Engineer: The target is 7,8-dihydroneopterin aldolase from Bacteroidota, possibly just one domain of it. The site takes in its N-terminal strand and nearby strands, loops and helices.

Target sequence: METKIPIGIIELEEMEFYAYHGCFKEENVVGNRFLANIAIKTDMGRPMQTDKIEDALNYVKVYELVRTEMQQTSNLLEHVTARIIDSLYRHFPEIQWCRVKVSKMNPPMGGQMKRVSVTLER

Starting nanobody: QVQLQESGGGLVQAGGSLRLSCTTSGFIDRLFNISWFRQAPGEEREFVGRIFMDDDVARYADSVKGRFTISRDNAKNTFYLQMNSLKTEDTAVYYCAALLRDDDWQYWGQGTQVTVSS

Analyst: Every structure and binding change here is computed by a prediction model, and none is measured. Numbering runs sequentially along each chain, without an antibody scheme. Each mutation is made on the template, meaning the best nanobody so far.

Engineer: In CDR1, F32 rests against target W97. Does F32Y damage the interface?

Analyst: No, predicted binding holds. Tyrosine keeps that contact, reaches target R122 and hydrogen bonds to its backbone. These additions bring no clear benefit, so F32 stays.

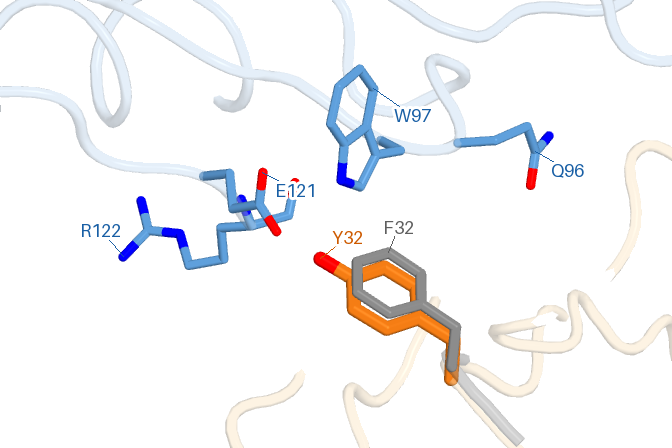
F32Y with target Q96, W97, E121 and R122, showing the old side chain in gray, the new in orange and the target in blue. Here and below, any dashes link polar atoms that lie close in one sampled model; some don't hold up in repeat predictions, and the text doesn't count them.

Engineer: Q106 in CDR3 pairs backbones with target I5, packs against target I5 and I7, and hydrogen bonds to target Q96. Does Q106L leave affinity intact?

Analyst: No, predicted affinity drops, and the binder has no reliable placement. In these surroundings, leucine may not make up for the lost side-chain hydrogen bond. The template is unchanged.

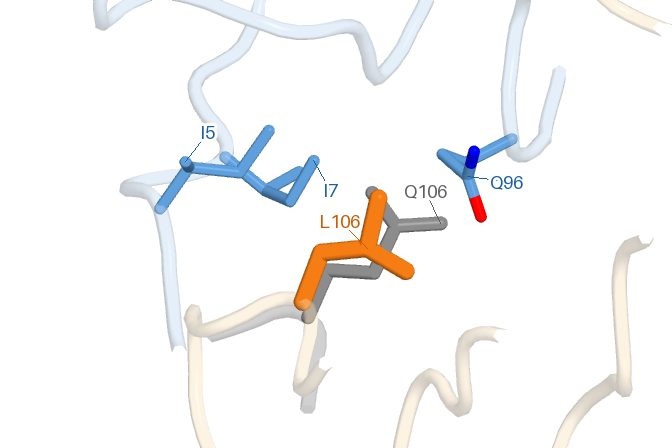
Q106L with target I5, I7 and Q96.

Engineer: L99 in CDR3 touches target I7 and Q96. Would L99F make binding worse or better?

Analyst: Better, in the prediction. Phenylalanine keeps both contacts and adds target K41, so the larger ring probably covers this patch more fully. Elsewhere, binder F47 and R50 lose contacts with target E94, and binder E44 is no longer near the like charge of target D55. L99F joins the template.

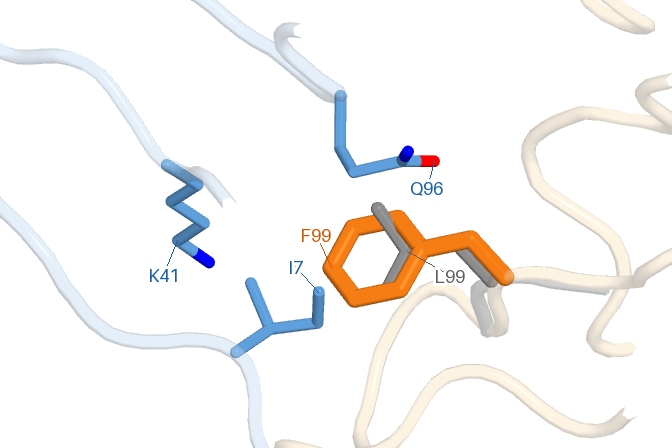
L99F with target I7, K41 and Q96.

Engineer: Y107 in CDR3 lies against target K4. Does Y107L make this a weaker binder?

Analyst: Yes, it is predicted to be far weaker, with no dependable bound structure. A flat ring may support the lysine's long aliphatic stem in a way leucine cannot. Y107 stays.

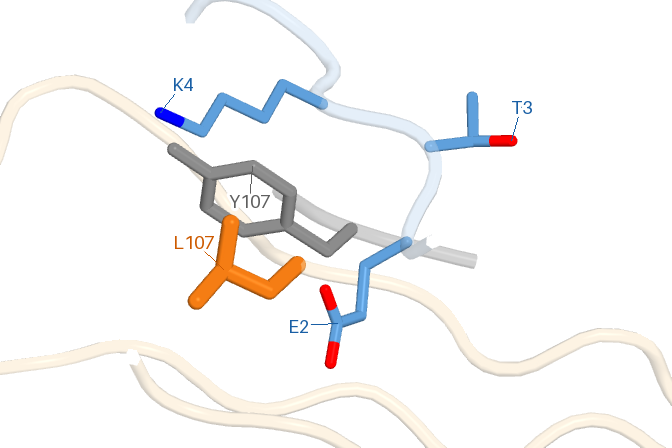
Y107L with target E2, T3 and K4.

Engineer: On this template, binder F32 touches both W97 and R122 of the target. How does F32Y fare here?

Analyst: About equally, as modelled. Tyrosine touches the same two residues, suggesting that the ring does the work and the hydroxyl adds little. The template keeps F32.

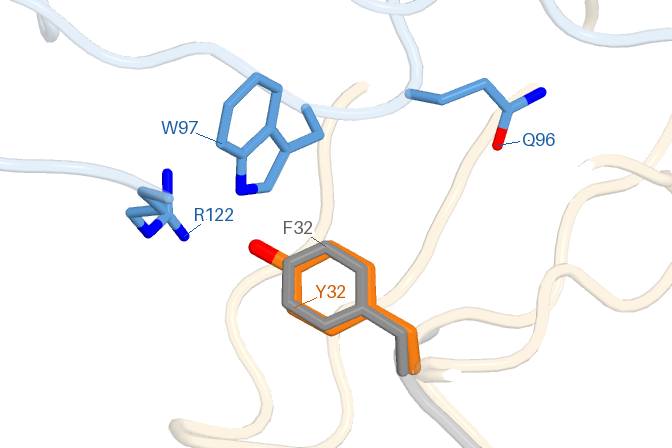
F32Y with target Q96, W97 and R122.

Engineer: R59 in CDR2 forms a salt bridge with target D86, leans on target Y89 and sits near the like charge of target R122. Would R59W help or hurt?

Analyst: Neither, by the prediction. Tryptophan lies against target D86, Y89 and R90, while binder R45 loses contact with target M1. New packing and relief from repulsion may offset the lost salt bridge. R59 remains.

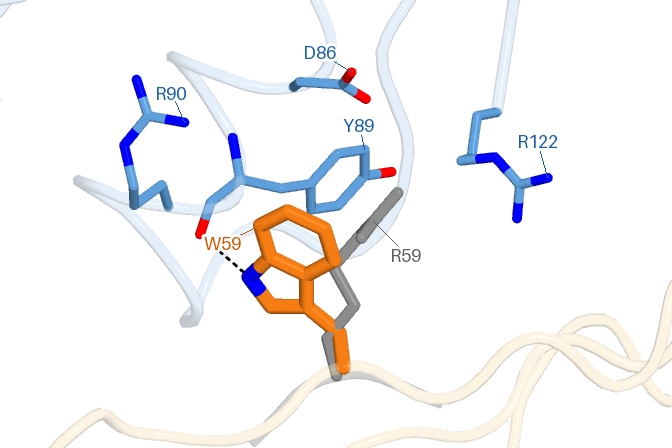
R59W with target D86, Y89, R90 and R122.

Engineer: Binder Q106 now pairs backbones with target I5, touches target I7 and hydrogen bonds to target Q96. Does Q106I damage the interface?

Analyst: Yes, predicted binding suffers, and the complex is too uncertain to read contacts from. Isoleucine branches right beside the backbone, which may fit poorly here. The mutation is dropped.

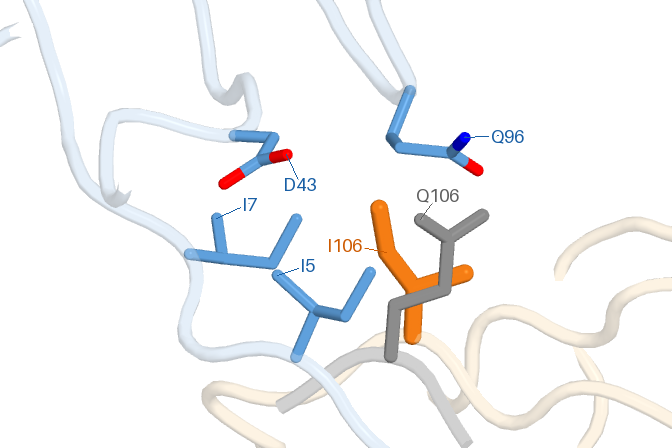
Q106I with target I5, I7, D43 and Q96.

Engineer: W105 in CDR3 spans target K4, I5 and P6. Does W105N leave affinity intact?

Analyst: No, computed affinity falls. Asparagine reaches only target K4, probably being too small and polar to cover that stretch. Target K41 loses its contact with binder F99, and gains elsewhere, including its salt bridge with binder D104, do not compensate. W105 stays.

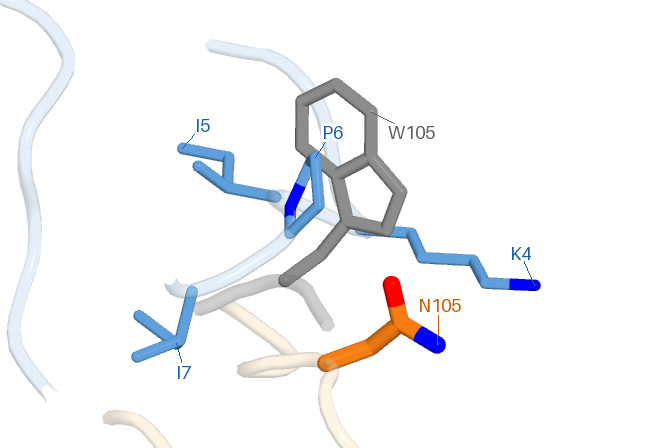
W105N with target K4, I5, P6 and I7.

Engineer: D104 in CDR3 shares a backbone hydrogen bond with target I7. Would D104P make binding worse or better?

Analyst: Far worse, as predicted, with no trustworthy placement of the binder. Proline lacks an amide hydrogen and restricts backbone shape, and either could upset the pairing with the target's strand. The template keeps D104.

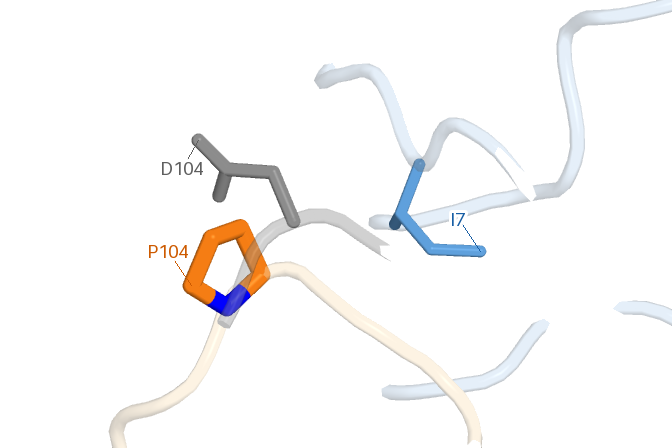
D104P with target I7.

Engineer: Back at binder Q106, which contacts target I5, I7 and Q96, does Q106T give a weaker binder?

Analyst: Yes, a far weaker one is expected, and no convincing complex emerges. Threonine shares isoleucine's early branch and is smaller, so it may both fit awkwardly and fall short of the target. It is not adopted.

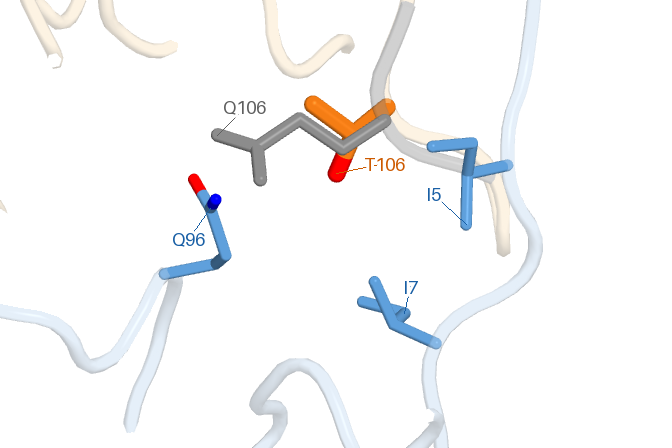
Q106T with target I5, I7 and Q96.

Engineer: That same glutamine hydrogen bonds to target I5 and Q96 and touches target I7. How does Q106L fare now that the template carries F99?

Analyst: It fares better in the prediction. Leucine keeps the backbone bond with target I5 and packs against target I5, I7 and Q96. This design differs from the earlier Q106L design only at binder position 99, so the effect depends on that residue. Binder F99 also touches target I7 and Q96, and may complete a hydrophobic cluster in which leucine's packing outweighs glutamine's hydrogen bond. Q106L joins the template.

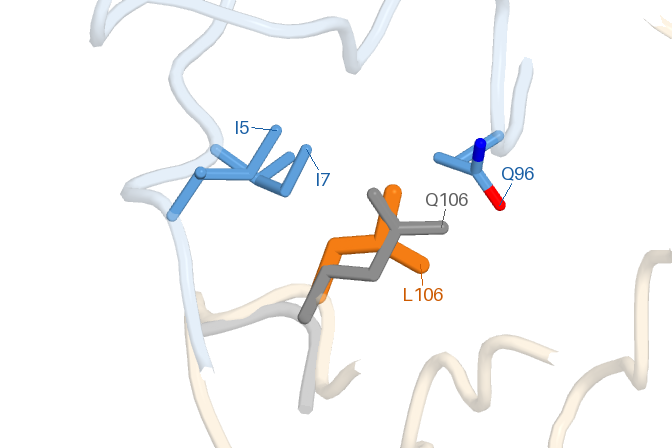
Q106L with target I5, I7 and Q96.

Engineer: D54 in CDR2 has no consistent contact with the target. Would D54R help or hurt?

Analyst: Neither, really, as modelled. Arginine only grazes target E121, and binder D55 loses its salt bridge with target R122. Position 54 seems peripheral enough to tolerate a charge reversal. D54 stays.

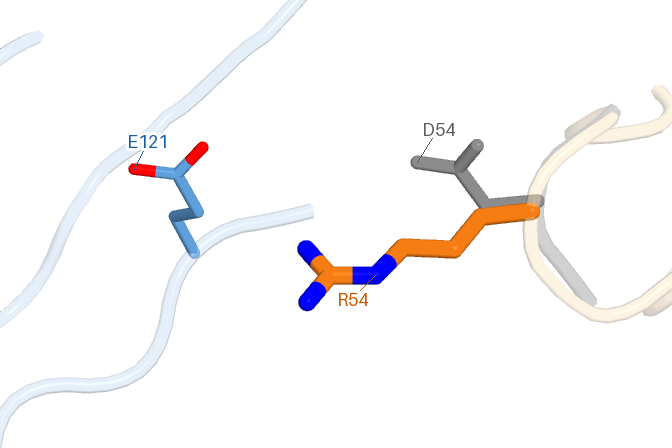
D54R with target E121.

Engineer: Binder D104 still pairs with the backbone of target I7. Does D104N damage the interface?

Analyst: No, binding is expected to hold. Asparagine makes the same backbone bond. Taken with the proline result, this suggests that the main chain matters here more than the charge. The template is unchanged.

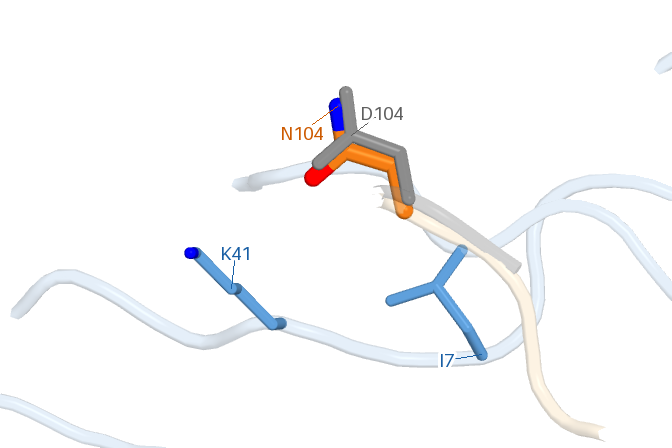
D104N with target I7 and K41.

Engineer: S35 in CDR1 just brushes target Q96. Does S35H leave affinity intact?

Analyst: No, predicted affinity drops sharply, and the binder's position becomes uncertain. So slight a contact does not explain the loss, though there may simply be no room for a ring where the serine sits. S35 remains.

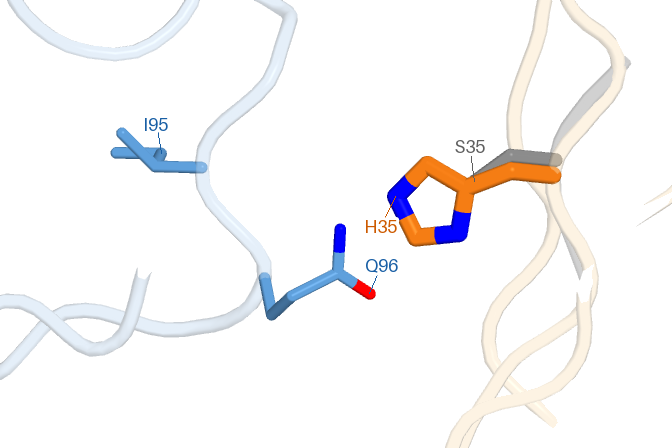
S35H with target I95 and Q96.

Engineer: F52 in CDR2 sits against target Y89 and R122. Would F52W make binding worse or better?

Analyst: Better, according to the prediction. Tryptophan has the same partners, and binder R59 is no longer close to the like charge of target R122. The broader indole may offer more surface to the tyrosine and a stronger cation–π interaction to the arginine. F52W joins the template.

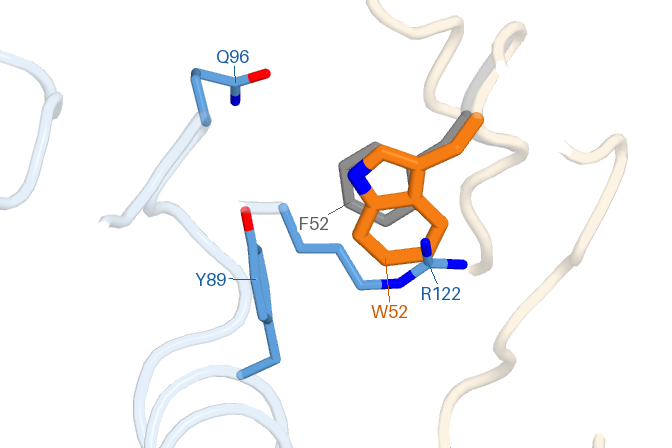
F52W with target Y89, Q96 and R122.

Engineer: With binder W52 now against target Y89 and R122, does W52H weaken the binder?

Analyst: Yes, predicted binding is much weaker. Histidine touches target R122 but loses target Y89. Binder D55 also loses its salt bridge to that arginine, and binder R59 is near it again. A small polar ring apparently cannot span this patch, so W52 stays.

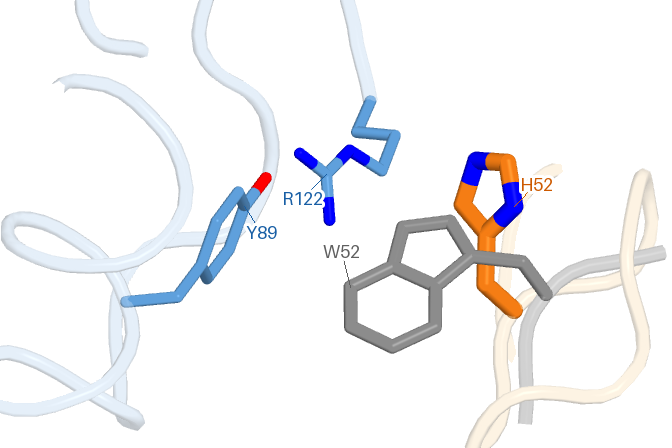
W52H with target Y89 and R122.

Engineer: Binder L106 pairs backbones with target I5 and nestles among target I5, I7 and Q96. How does L106E fare against the template?

Analyst: Far worse in the model, which finds no reliable bound arrangement. Burying a carboxylate beside two isoleucines probably costs too much in lost hydration. The template keeps L106.

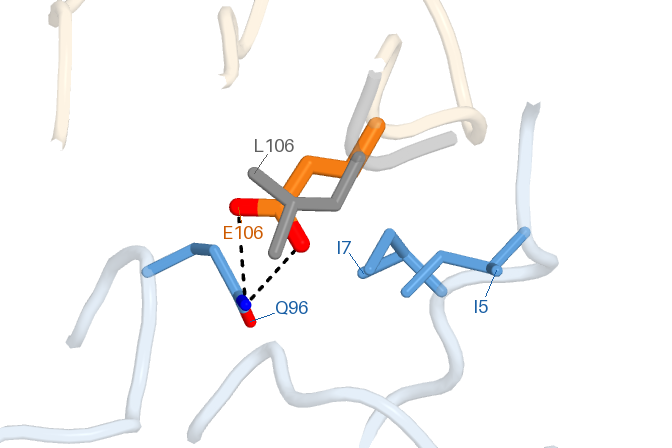
L106E with target I5, I7 and Q96.

Engineer: R50 in CDR2 hydrogen bonds to the backbone of target P93 and I95. Would R50L help or hurt?

Analyst: It is predicted to hurt badly. Leucine only skims target I95 and Q96, and its side chain cannot donate hydrogen bonds. Added packing of binder F47 on target E94 and binder W108 on target I5 does not make up the loss. Arginine's reach to the backbone carbonyls seems important, and R50 stays.

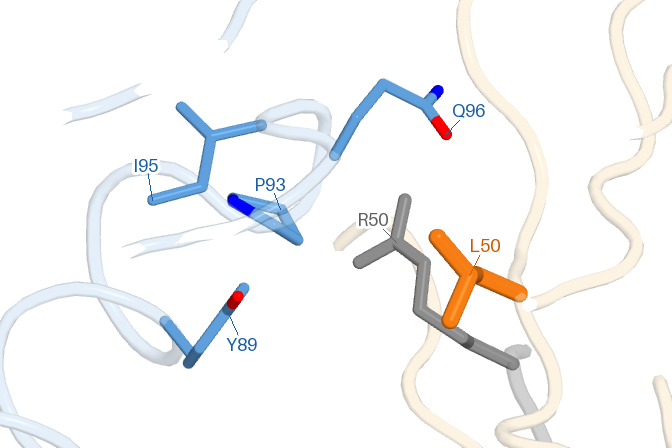
R50L with target Y89, P93, I95 and Q96.

Engineer: Returning to binder L106, packed against target I5, I7 and Q96, does L106D damage the interface?

Analyst: Yes, computed binding suffers greatly, and the binder cannot be placed with confidence. Aspartate likely pays the same penalty as glutamate for bringing charge to a hydrophobic patch, and it has less reach. L106 stays.

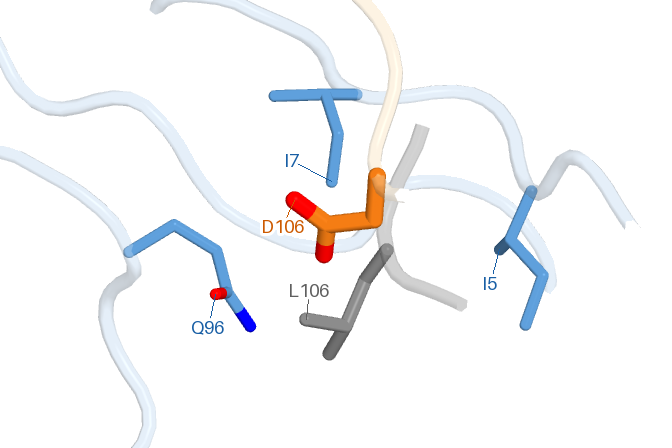
L106D with target I5, I7 and Q96.

Engineer: Which design is best overall?

Analyst: The one carrying L99F, Q106L and F52W. It is predicted to bind far better than the starting nanobody, and its interface is modelled with confidence.

Final sequence: QVQLQESGGGLVQAGGSLRLSCTTSGFIDRLFNISWFRQAPGEEREFVGRIWMDDDVARYADSVKGRFTISRDNAKNTFYLQMNSLKTEDTAVYYCAAFLRDDDWLYWGQGTQVTVSS

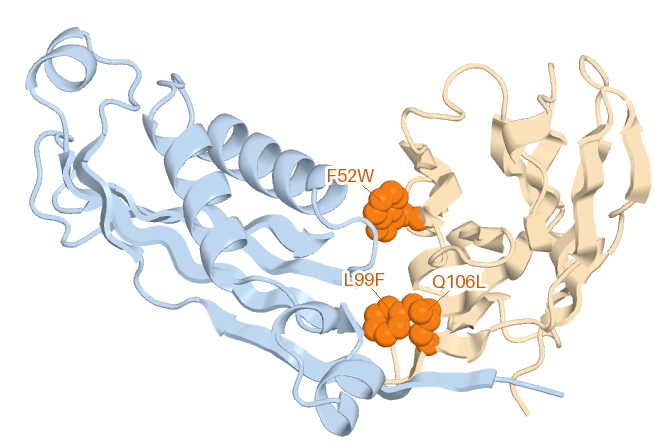
The whole final complex, with the target in pale blue, the binder in pale orange and the side chains that differ from the start as orange spheres.

Engineer: What does this target want from a binder?

Analyst: The predictions favor a binder that runs alongside the target's N-terminal strand, with binder D104, L106 and W108 making backbone hydrogen bonds to target I7, I5 and T3, respectively. Large side chains cover this pairing: binder W105 over target K4 to P6, and binder Y107 against target K4. Around target I7 and Q96, they favor an aromatic ring at binder position 99 together with leucine at 106, which helps beside F99 but hurts beside L99.

Away from that strand, they favor a broad aromatic at binder position 52 against target Y89 and R122, and a long hydrogen bond donor, binder R50, reaching the backbone of target P93 and I95. The final model also has binder N33 hydrogen bonding to target Q96, and salt bridges from binder E44 to target R46 and binder D55 to target R122, though no mutation tests those binder residues directly.

Engineer: And what should a binder avoid?

Analyst: The predictions disfavor proline at binder position 104, acidic or beta-branched residues at 106, histidine in place of the small S35, and the smaller replacements tried at 50, 52, 105 and 107. They are largely indifferent to F32Y, D54R, R59W and D104N, so an extra contact or a changed charge does not by itself mean better predicted binding.